# Fitting a minibinder to a helix of a Bradyrhizobium mobile element protein

An exposed helix poses a mixed chemical problem: a partner must cover its nonpolar side chains while leaving the polar groups among them access to water or hydrogen bonds. The site considered here, on a mobile element protein from Bradyrhizobium, placed methionine, valine, leucine and tyrosine beside glutamine, arginine and lysine. All structures and binding changes described below were computed, not measured in a laboratory.

Target sequence: MRPNKRNRKKVTFLTADQLEEQADAAASEAKQLPDGEAKQDALRSAAQLRVYATMKRALTPQTVKSKW

Starting minibinder, 93 residues: SNEGRRIFERILRASTDDLLRQARDIEARGRRGALRRARRMWRRRMRRVRRRYLDGILDAAERGDDELLYDLLSDAIDNVFDEFKEIADLLLQ

Predicted structure:
């Protein structure tokens, strides 16, 4: 029986590779901003995406497939 | 196999390390007490995440229910990321 947990935001089921690409793009865009609070916020958001990618990397096929 | 549990613990360790790194950076920029607050809030929230997911992950792994195991781990990751974002935002208030 599944718990009722479908009220999550529209976070797509992106792969670790896709999330890393998004993190890289976000970091590149942040570096283009002038120094200031907006740049720091953008850098923080990019770092958060990188953490997300790292967590998804733990579910890569080589990690999960070892159970067979 | 305990690989599901090991993946879950690796997720928690990686997110813990990164949150504390961000909290130290926020504190260095003038938000006094950010690291202490981050540690307290994170421990409490991750204790809840463990209570929510760990037993189900162990059960799915023991039964060999790979689809459920993957769903639980993926859901736990999403939950951990939501908590990570929320704490990071609170530290900047």
């Amino acid at each position: 029986m599944r718990p009722n947990k479908r009220n999550r935001k529209k976070v797509t089921f992106l792969t670790a590779d896709q999330l890393e690409e998004q993190a890289d793009a976000a970091a590149s865009e942040a570096k283009q901003l002038p120094d200031g609070e907006a740049k720091q916020d953008a850098l923080r958001s990019a770092a958060q995406l990188r953490v997300y990618a790292t967590m998804k990397r733990a579910l890569t096929p080589q990690t999960v497939k070892s159970k067979w | 196999s305990n690989e599901g549990r090991r993946i879950f613990e690796r997720i928690l360790r990686a997110s813990t390390d990164d949150l504390l790194r961000q909290a130290r950076d926020i504190e260095a920029r003038g938000r006094r007490g950010a690291l202490r607050r981050a540690r307290r809030m994170w421990r409490r929230r991750m204790r809840r995440v463990r209570r929510r997911y760990l037993d189900g992950i162990l059960d799915a792994a023991e039964r060999g229910d790979d689809e459920l195991l993957y769903d639980l781990l993926s859901d736990a990751i999403d939950n951990v990321f939501d908590e990570f974002k929320e704490i990071a935002d609170l530290l900047l208030q």

The binder engaged the target through its first and third helices. Each round made one mutation in the running best, initially the starting design.

## Round 1: valine 80 to tryptophan

With valine 80 changed to tryptophan, predicted binding deteriorated. Val80, in the third helix, had rested against target Met55, whereas the mutant could not be placed reliably on the target. The indole was probably too bulky, and valine stayed.

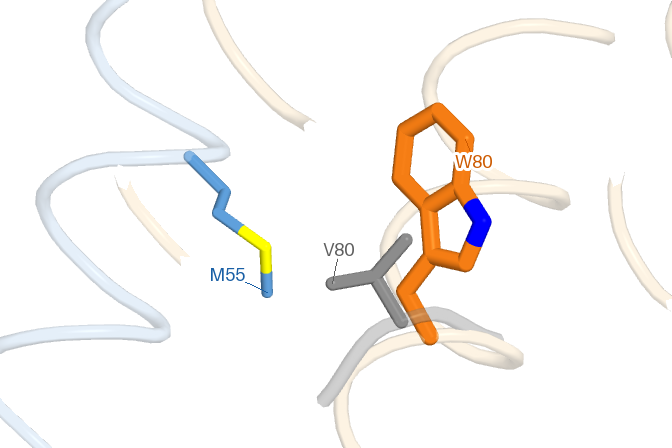
Valine 80 (gray) to tryptophan (orange), with target Met55 (blue). These views use one predicted model apiece and draw its polar contacts as dashes; the text goes by what most predictions agree on, which may be fewer bonds.

## Round 2: serine 15 to alanine

Changing serine 15 to alanine gave the target a tighter predicted partner. Both side chains, in the first helix, only grazed target Val51 and Met55, but the binder shifted and its Asp78 lost a salt bridge to target Lys56. Removing a hydroxyl beside nonpolar groups may have helped, as may alanine's preference for helices. The mutation was carried forward.

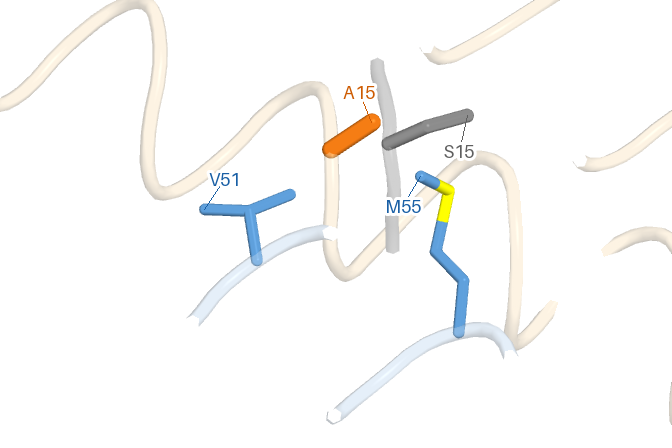
Serine 15 to alanine, with target Val51 and Met55.

## Round 3: isoleucine 11 to phenylalanine

The effect of isoleucine 11 to phenylalanine was a large reduction in predicted binding. Ile11 had packed against target Met55 from the first helix, and the mutant yielded no dependable complex. The rigid ring plausibly did not fit, and isoleucine was retained.

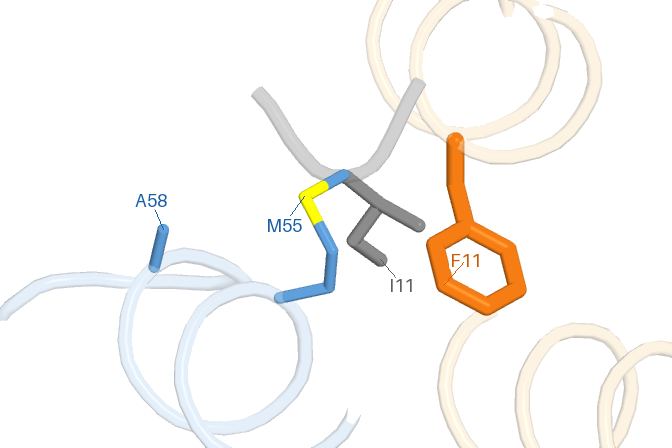
Isoleucine 11 to phenylalanine, with target Met55 and Ala58.

## Round 4: phenylalanine 81 to tyrosine

The modeled complex suggested that phenylalanine 81 to tyrosine left binding about the same. In a shifted pose, this third-helix ring still met target Gln48, Tyr52 and Met55 and also reached Val51. The hydroxyl brought no evident advantage, so phenylalanine stayed.

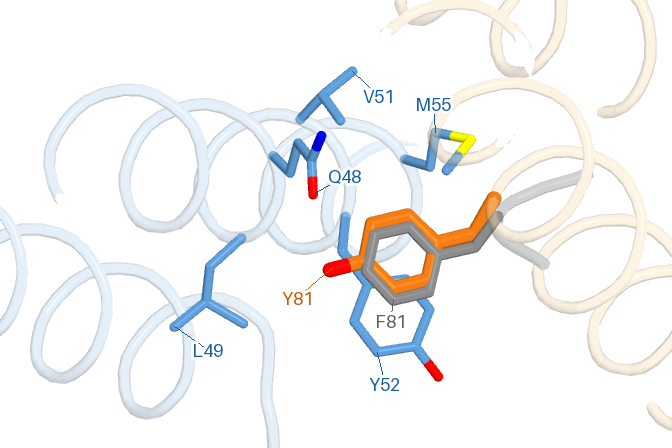
Phenylalanine 81 to tyrosine, with target Gln48, Val51, Tyr52 and Met55.

## Round 5: alanine 88 to isoleucine

For alanine 88 to isoleucine, predicted binding improved on the running best. Either residue, late in the third helix, only brushed target Arg44 and Gln48, but binder Phe81 now gained contact with target Val51. The larger side chain may have acted indirectly, by adjusting nearby packing. Ile88 joined Ala15 in the running best.

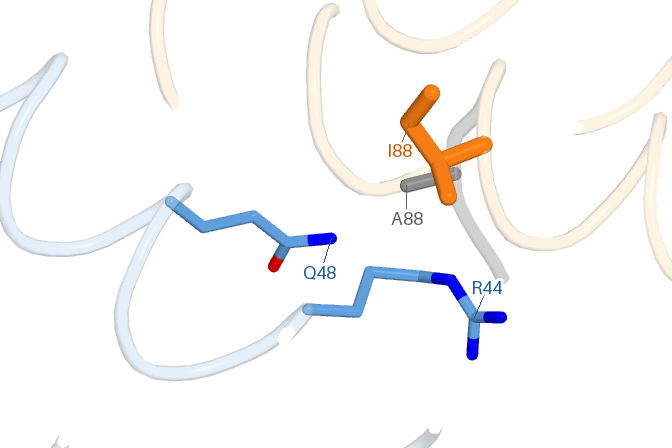
Alanine 88 to isoleucine, with target Arg44 and Gln48.

## Round 6: aspartate 18 to glycine

Mutating aspartate 18 to glycine made the binder a tighter partner in the prediction. Asp18, in the first helix, had lain against target Val51, which glycine scarcely reached. The binder shifted, and its Gln22 settled against target Arg44, forming hydrogen bonds to that residue's backbone and to target Gln48. Removing a charged side chain from a nonpolar surface probably allowed this fit, outweighing glycine's usual cost in a helix. Gly18 was carried forward.

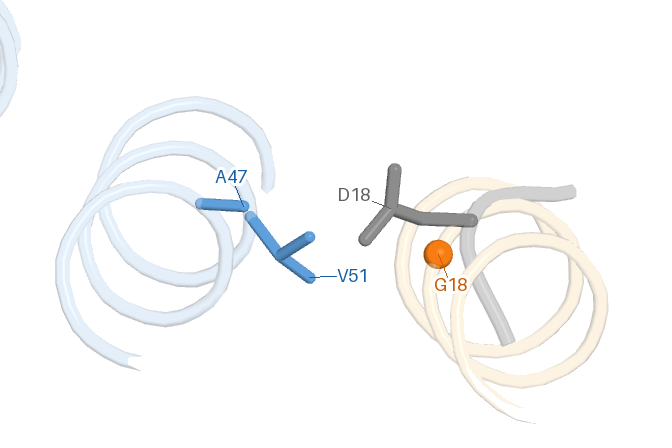
Aspartate 18 to glycine, with target Ala47 and Val51.

## Round 7: phenylalanine 81 to tyrosine

In this new background, phenylalanine 81 to tyrosine gave predicted binding comparable to the running best. Both rings contacted target Gln48, Tyr52 and Met55, and the mutation was again set aside.

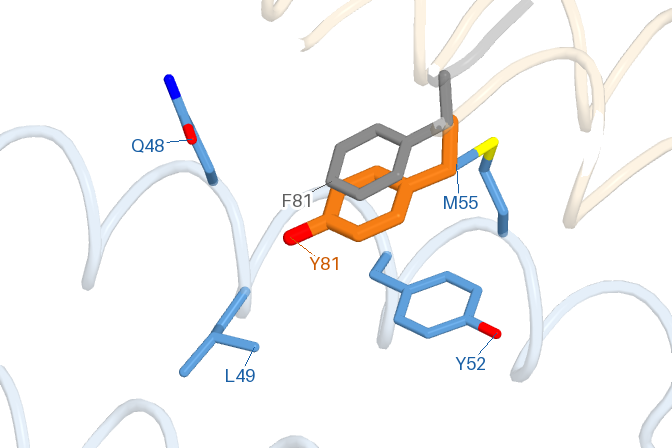
Phenylalanine 81 to tyrosine, with target Gln48, Leu49, Tyr52 and Met55.

## Round 8: arginine 10 to glutamate

Modeling indicated that arginine 10 to glutamate hardly altered binding. Both residues leaned on target Ala58 from the first helix, suggesting that the sign of the charge mattered little. Arginine remained.

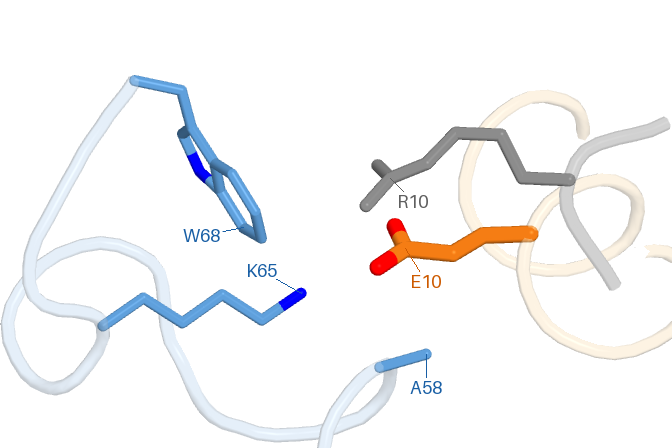
Arginine 10 to glutamate, with target Ala58, Lys65 and Trp68.

## Round 9: tyrosine 70 to lysine

After tyrosine 70 was changed to lysine, predicted binding held steady. The third-helix ring had covered target Leu59, while lysine made no lasting target contact. That packing appeared dispensable, but the mutation was not adopted.

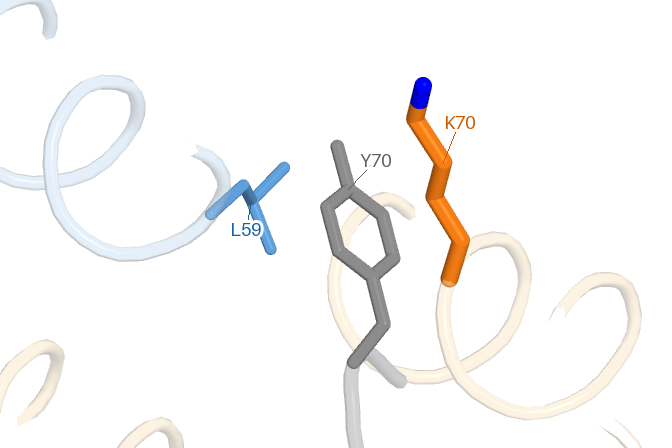
Tyrosine 70 to lysine, with target Leu59.

## Round 10: arginine 10 to phenylalanine

Changing arginine 10 to phenylalanine offered the target a partner of similar predicted strength. The ring reached target Thr54 as well as Ala58, but binder Ala14 lost Thr54 and binder Phe84 lost target Val51. Gains and losses may have canceled, and arginine stayed.

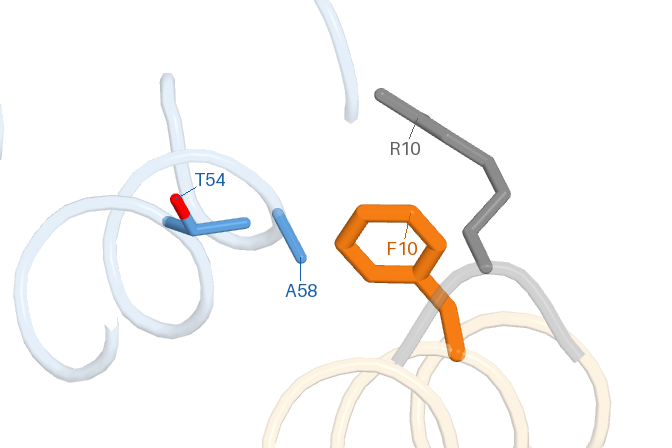
Arginine 10 to phenylalanine, with target Thr54 and Ala58.

## Round 11: isoleucine 26 to valine

Isoleucine 26 to valine had little effect on computed binding. Both first-helix residues merely skirted target Arg44, so there was probably little to lose. Isoleucine was kept.

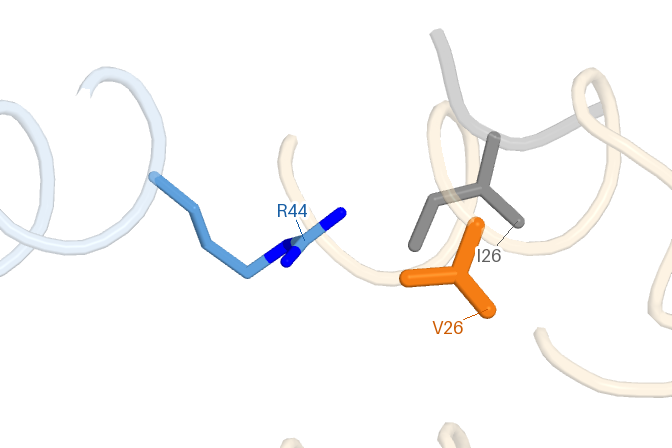
Isoleucine 26 to valine, with target Arg44.

## Round 12: phenylalanine 84 to leucine

The model suggested that phenylalanine 84 to leucine neither tightened nor loosened binding appreciably. This third-helix position kept target Gln48 but lost Val51, so a smaller nonpolar residue apparently sufficed. The running best retained phenylalanine.

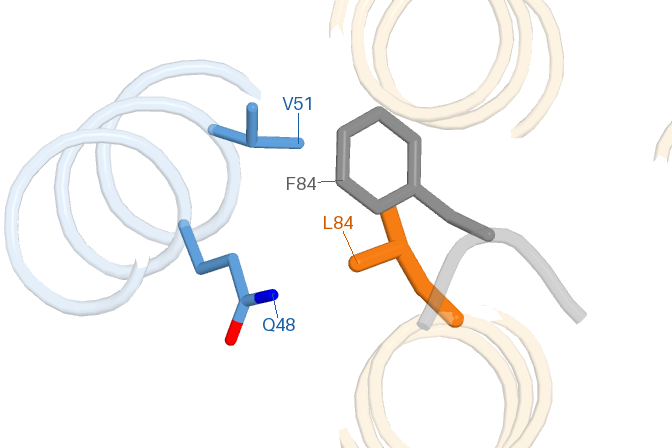
Phenylalanine 84 to leucine, with target Gln48 and Val51.

## Round 13: tyrosine 70 to histidine

With tyrosine 70 changed to histidine, predicted binding persisted at about the same level. Packing against target Leu59 dwindled to a glancing contact, a tolerance consistent with the lysine result. Tyrosine stayed.

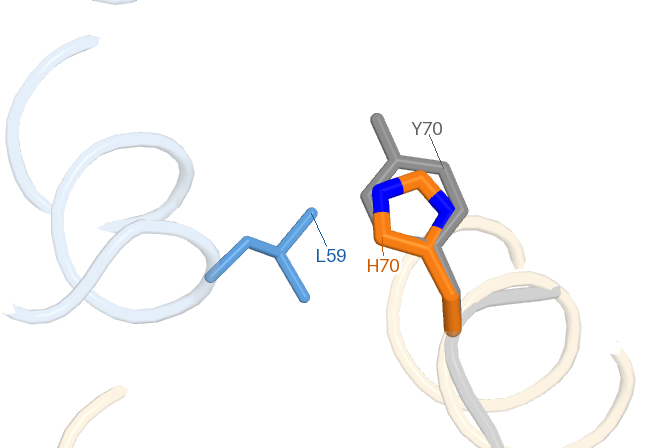
Tyrosine 70 to histidine near target Leu59, with the old binder superimposed on the new pose.

## Round 14: glycine 18 to tyrosine

Mutating glycine 18 to tyrosine gave the target a looser predicted partner. Where glycine had only grazed target Val51, tyrosine packed against Val51 and Thr54 and hydrogen bonded to the latter, while binder Ile88 gained packing on target Arg44. However, binder Ala14 lost Thr54, and binder Gln22 lost its packing and backbone hydrogen bond with Arg44. Like aspartate, tyrosine seemed to obstruct better contacts nearby, and glycine was retained.

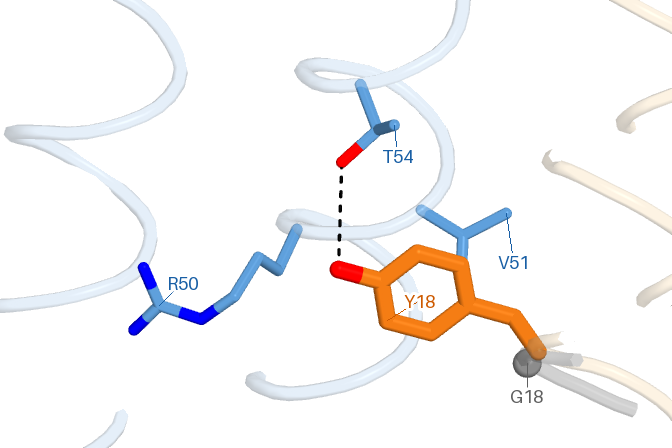
Glycine 18 to tyrosine, with target Arg50, Val51 and Thr54.

## Round 15: phenylalanine 81 to isoleucine

Phenylalanine 81 to isoleucine left computed binding comparable to the running best. Isoleucine held target Tyr52 and Met55, although both this position and binder Gln22 stopped packing against target Gln48. An aromatic ring appeared unnecessary, but phenylalanine stayed.

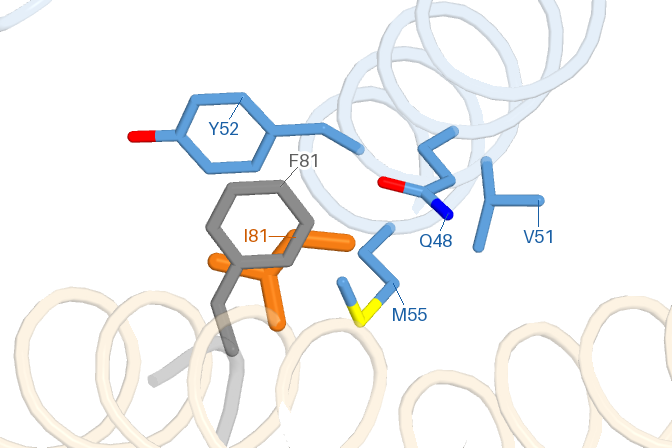
Phenylalanine 81 to isoleucine, with target Gln48, Val51, Tyr52 and Met55.

## Round 16: isoleucine 77 to valine

The modeled complex indicated that isoleucine 77 to valine scarcely changed binding. From the third helix, valine still reached target Tyr52, Met55, Lys56 and Leu59, which may explain the tolerance, though binder Phe84 lost target Val51. Isoleucine was kept.

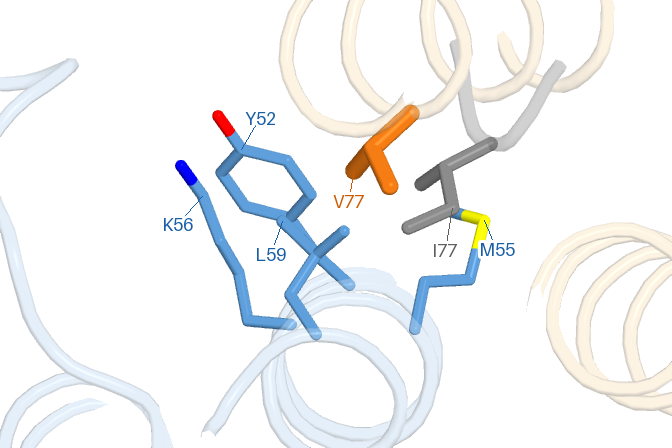
Isoleucine 77 to valine, with target Tyr52, Met55, Lys56 and Leu59.

## Round 17: arginine 5 to lysine

For arginine 5 to lysine, predicted binding was essentially unchanged. The mutation conserved charge at a first-helix position where neither residue consistently met the target. It was not adopted.

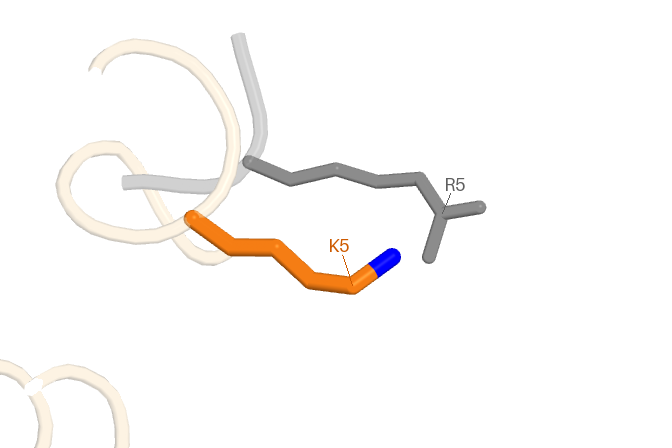
Arginine 5 to lysine, with no target residue close enough to draw.

## Round 18: isoleucine 77 to alanine

Changing isoleucine 77 to alanine produced a partner of much the same predicted strength. Alanine only brushed target Tyr52 and Met55, giving up Lys56 and Leu59, and binder Phe84 lost target Val51. Perhaps in compensation, binder Ala15 packed against Met55 and binder Asp78 regained its salt bridge to Lys56. Isoleucine remained.

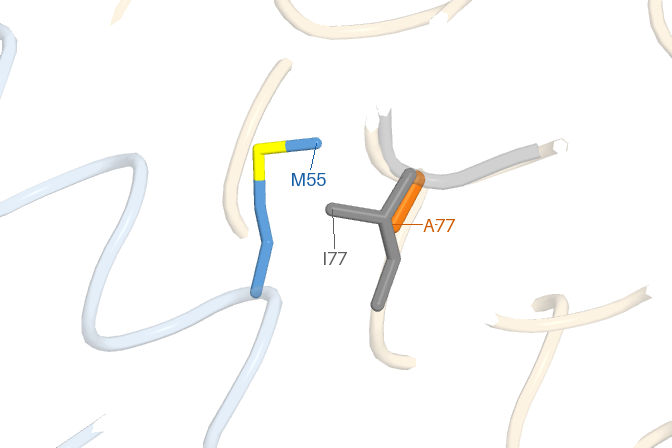
Isoleucine 77 to alanine near target Met55, with the old binder superimposed on the new pose.

## Round 19: arginine 10 to leucine

The predicted effect of arginine 10 to leucine on binding was negligible. Contact with target Ala58 became lighter, again suggesting a permissive position. Arginine was kept.

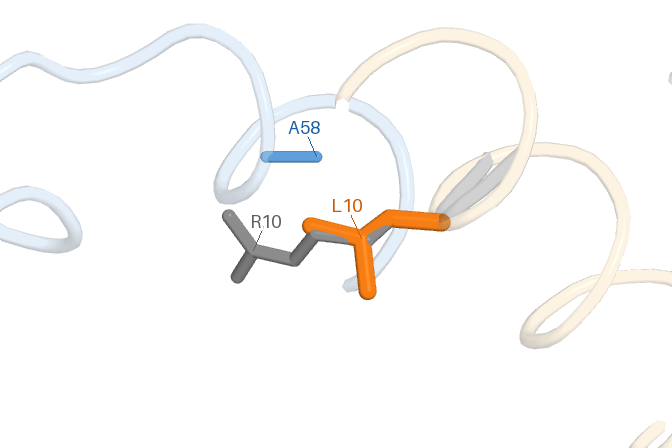
Arginine 10 to leucine near target Ala58, with the old binder superimposed on the new pose.

## The resulting design

The best design combined serine 15 to alanine, aspartate 18 to glycine and alanine 88 to isoleucine. Its interface was modeled with confidence, and its predicted binding was far better than that of the start.

Final sequence: SNEGRRIFERILRAATDGLLRQARDIEARGRRGALRRARRMWRRRMRRVRRRYLDGILDAAERGDDELLYDLLSDAIDNVFDEFKEIIDLLLQ

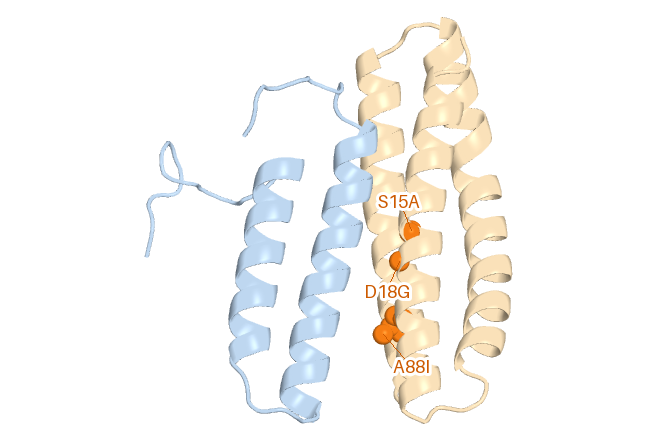
The final complex, with the target pale blue, the binder pale orange and side chains that differ from the start as orange spheres.

## What this target wants from a binder

The predictions favored nonpolar packing around target Met55, supplied by binder Ile11, Ile77, Val80 and Phe81. Positions 11 and 80 suited compact aliphatic residues, and the aromatic replacement tried at each was disfavored, strongly so at 11. Position 77 tolerated smaller residues, 81 accepted tyrosine or isoleucine, and nearby 84 accepted leucine. Positions 10 and 70 tolerated varied chemistry.

Along the first helix, the predictions favored alanine over serine at 15 and glycine over aspartate or tyrosine at 18, both near target Val51. In the third helix, they preferred isoleucine to alanine at 88. Hydrogen bonds completed the modeled interface, from binder Gln22 to target Arg44 and Gln48, binder Arg29 to target Gln40, and binder Asp78 to target Tyr52, although none of these binder residues was mutated. Overall, the predictions favored an uncrowded fit against target Val51 and Met55, without added bulk at binder positions 11, 18 and 80.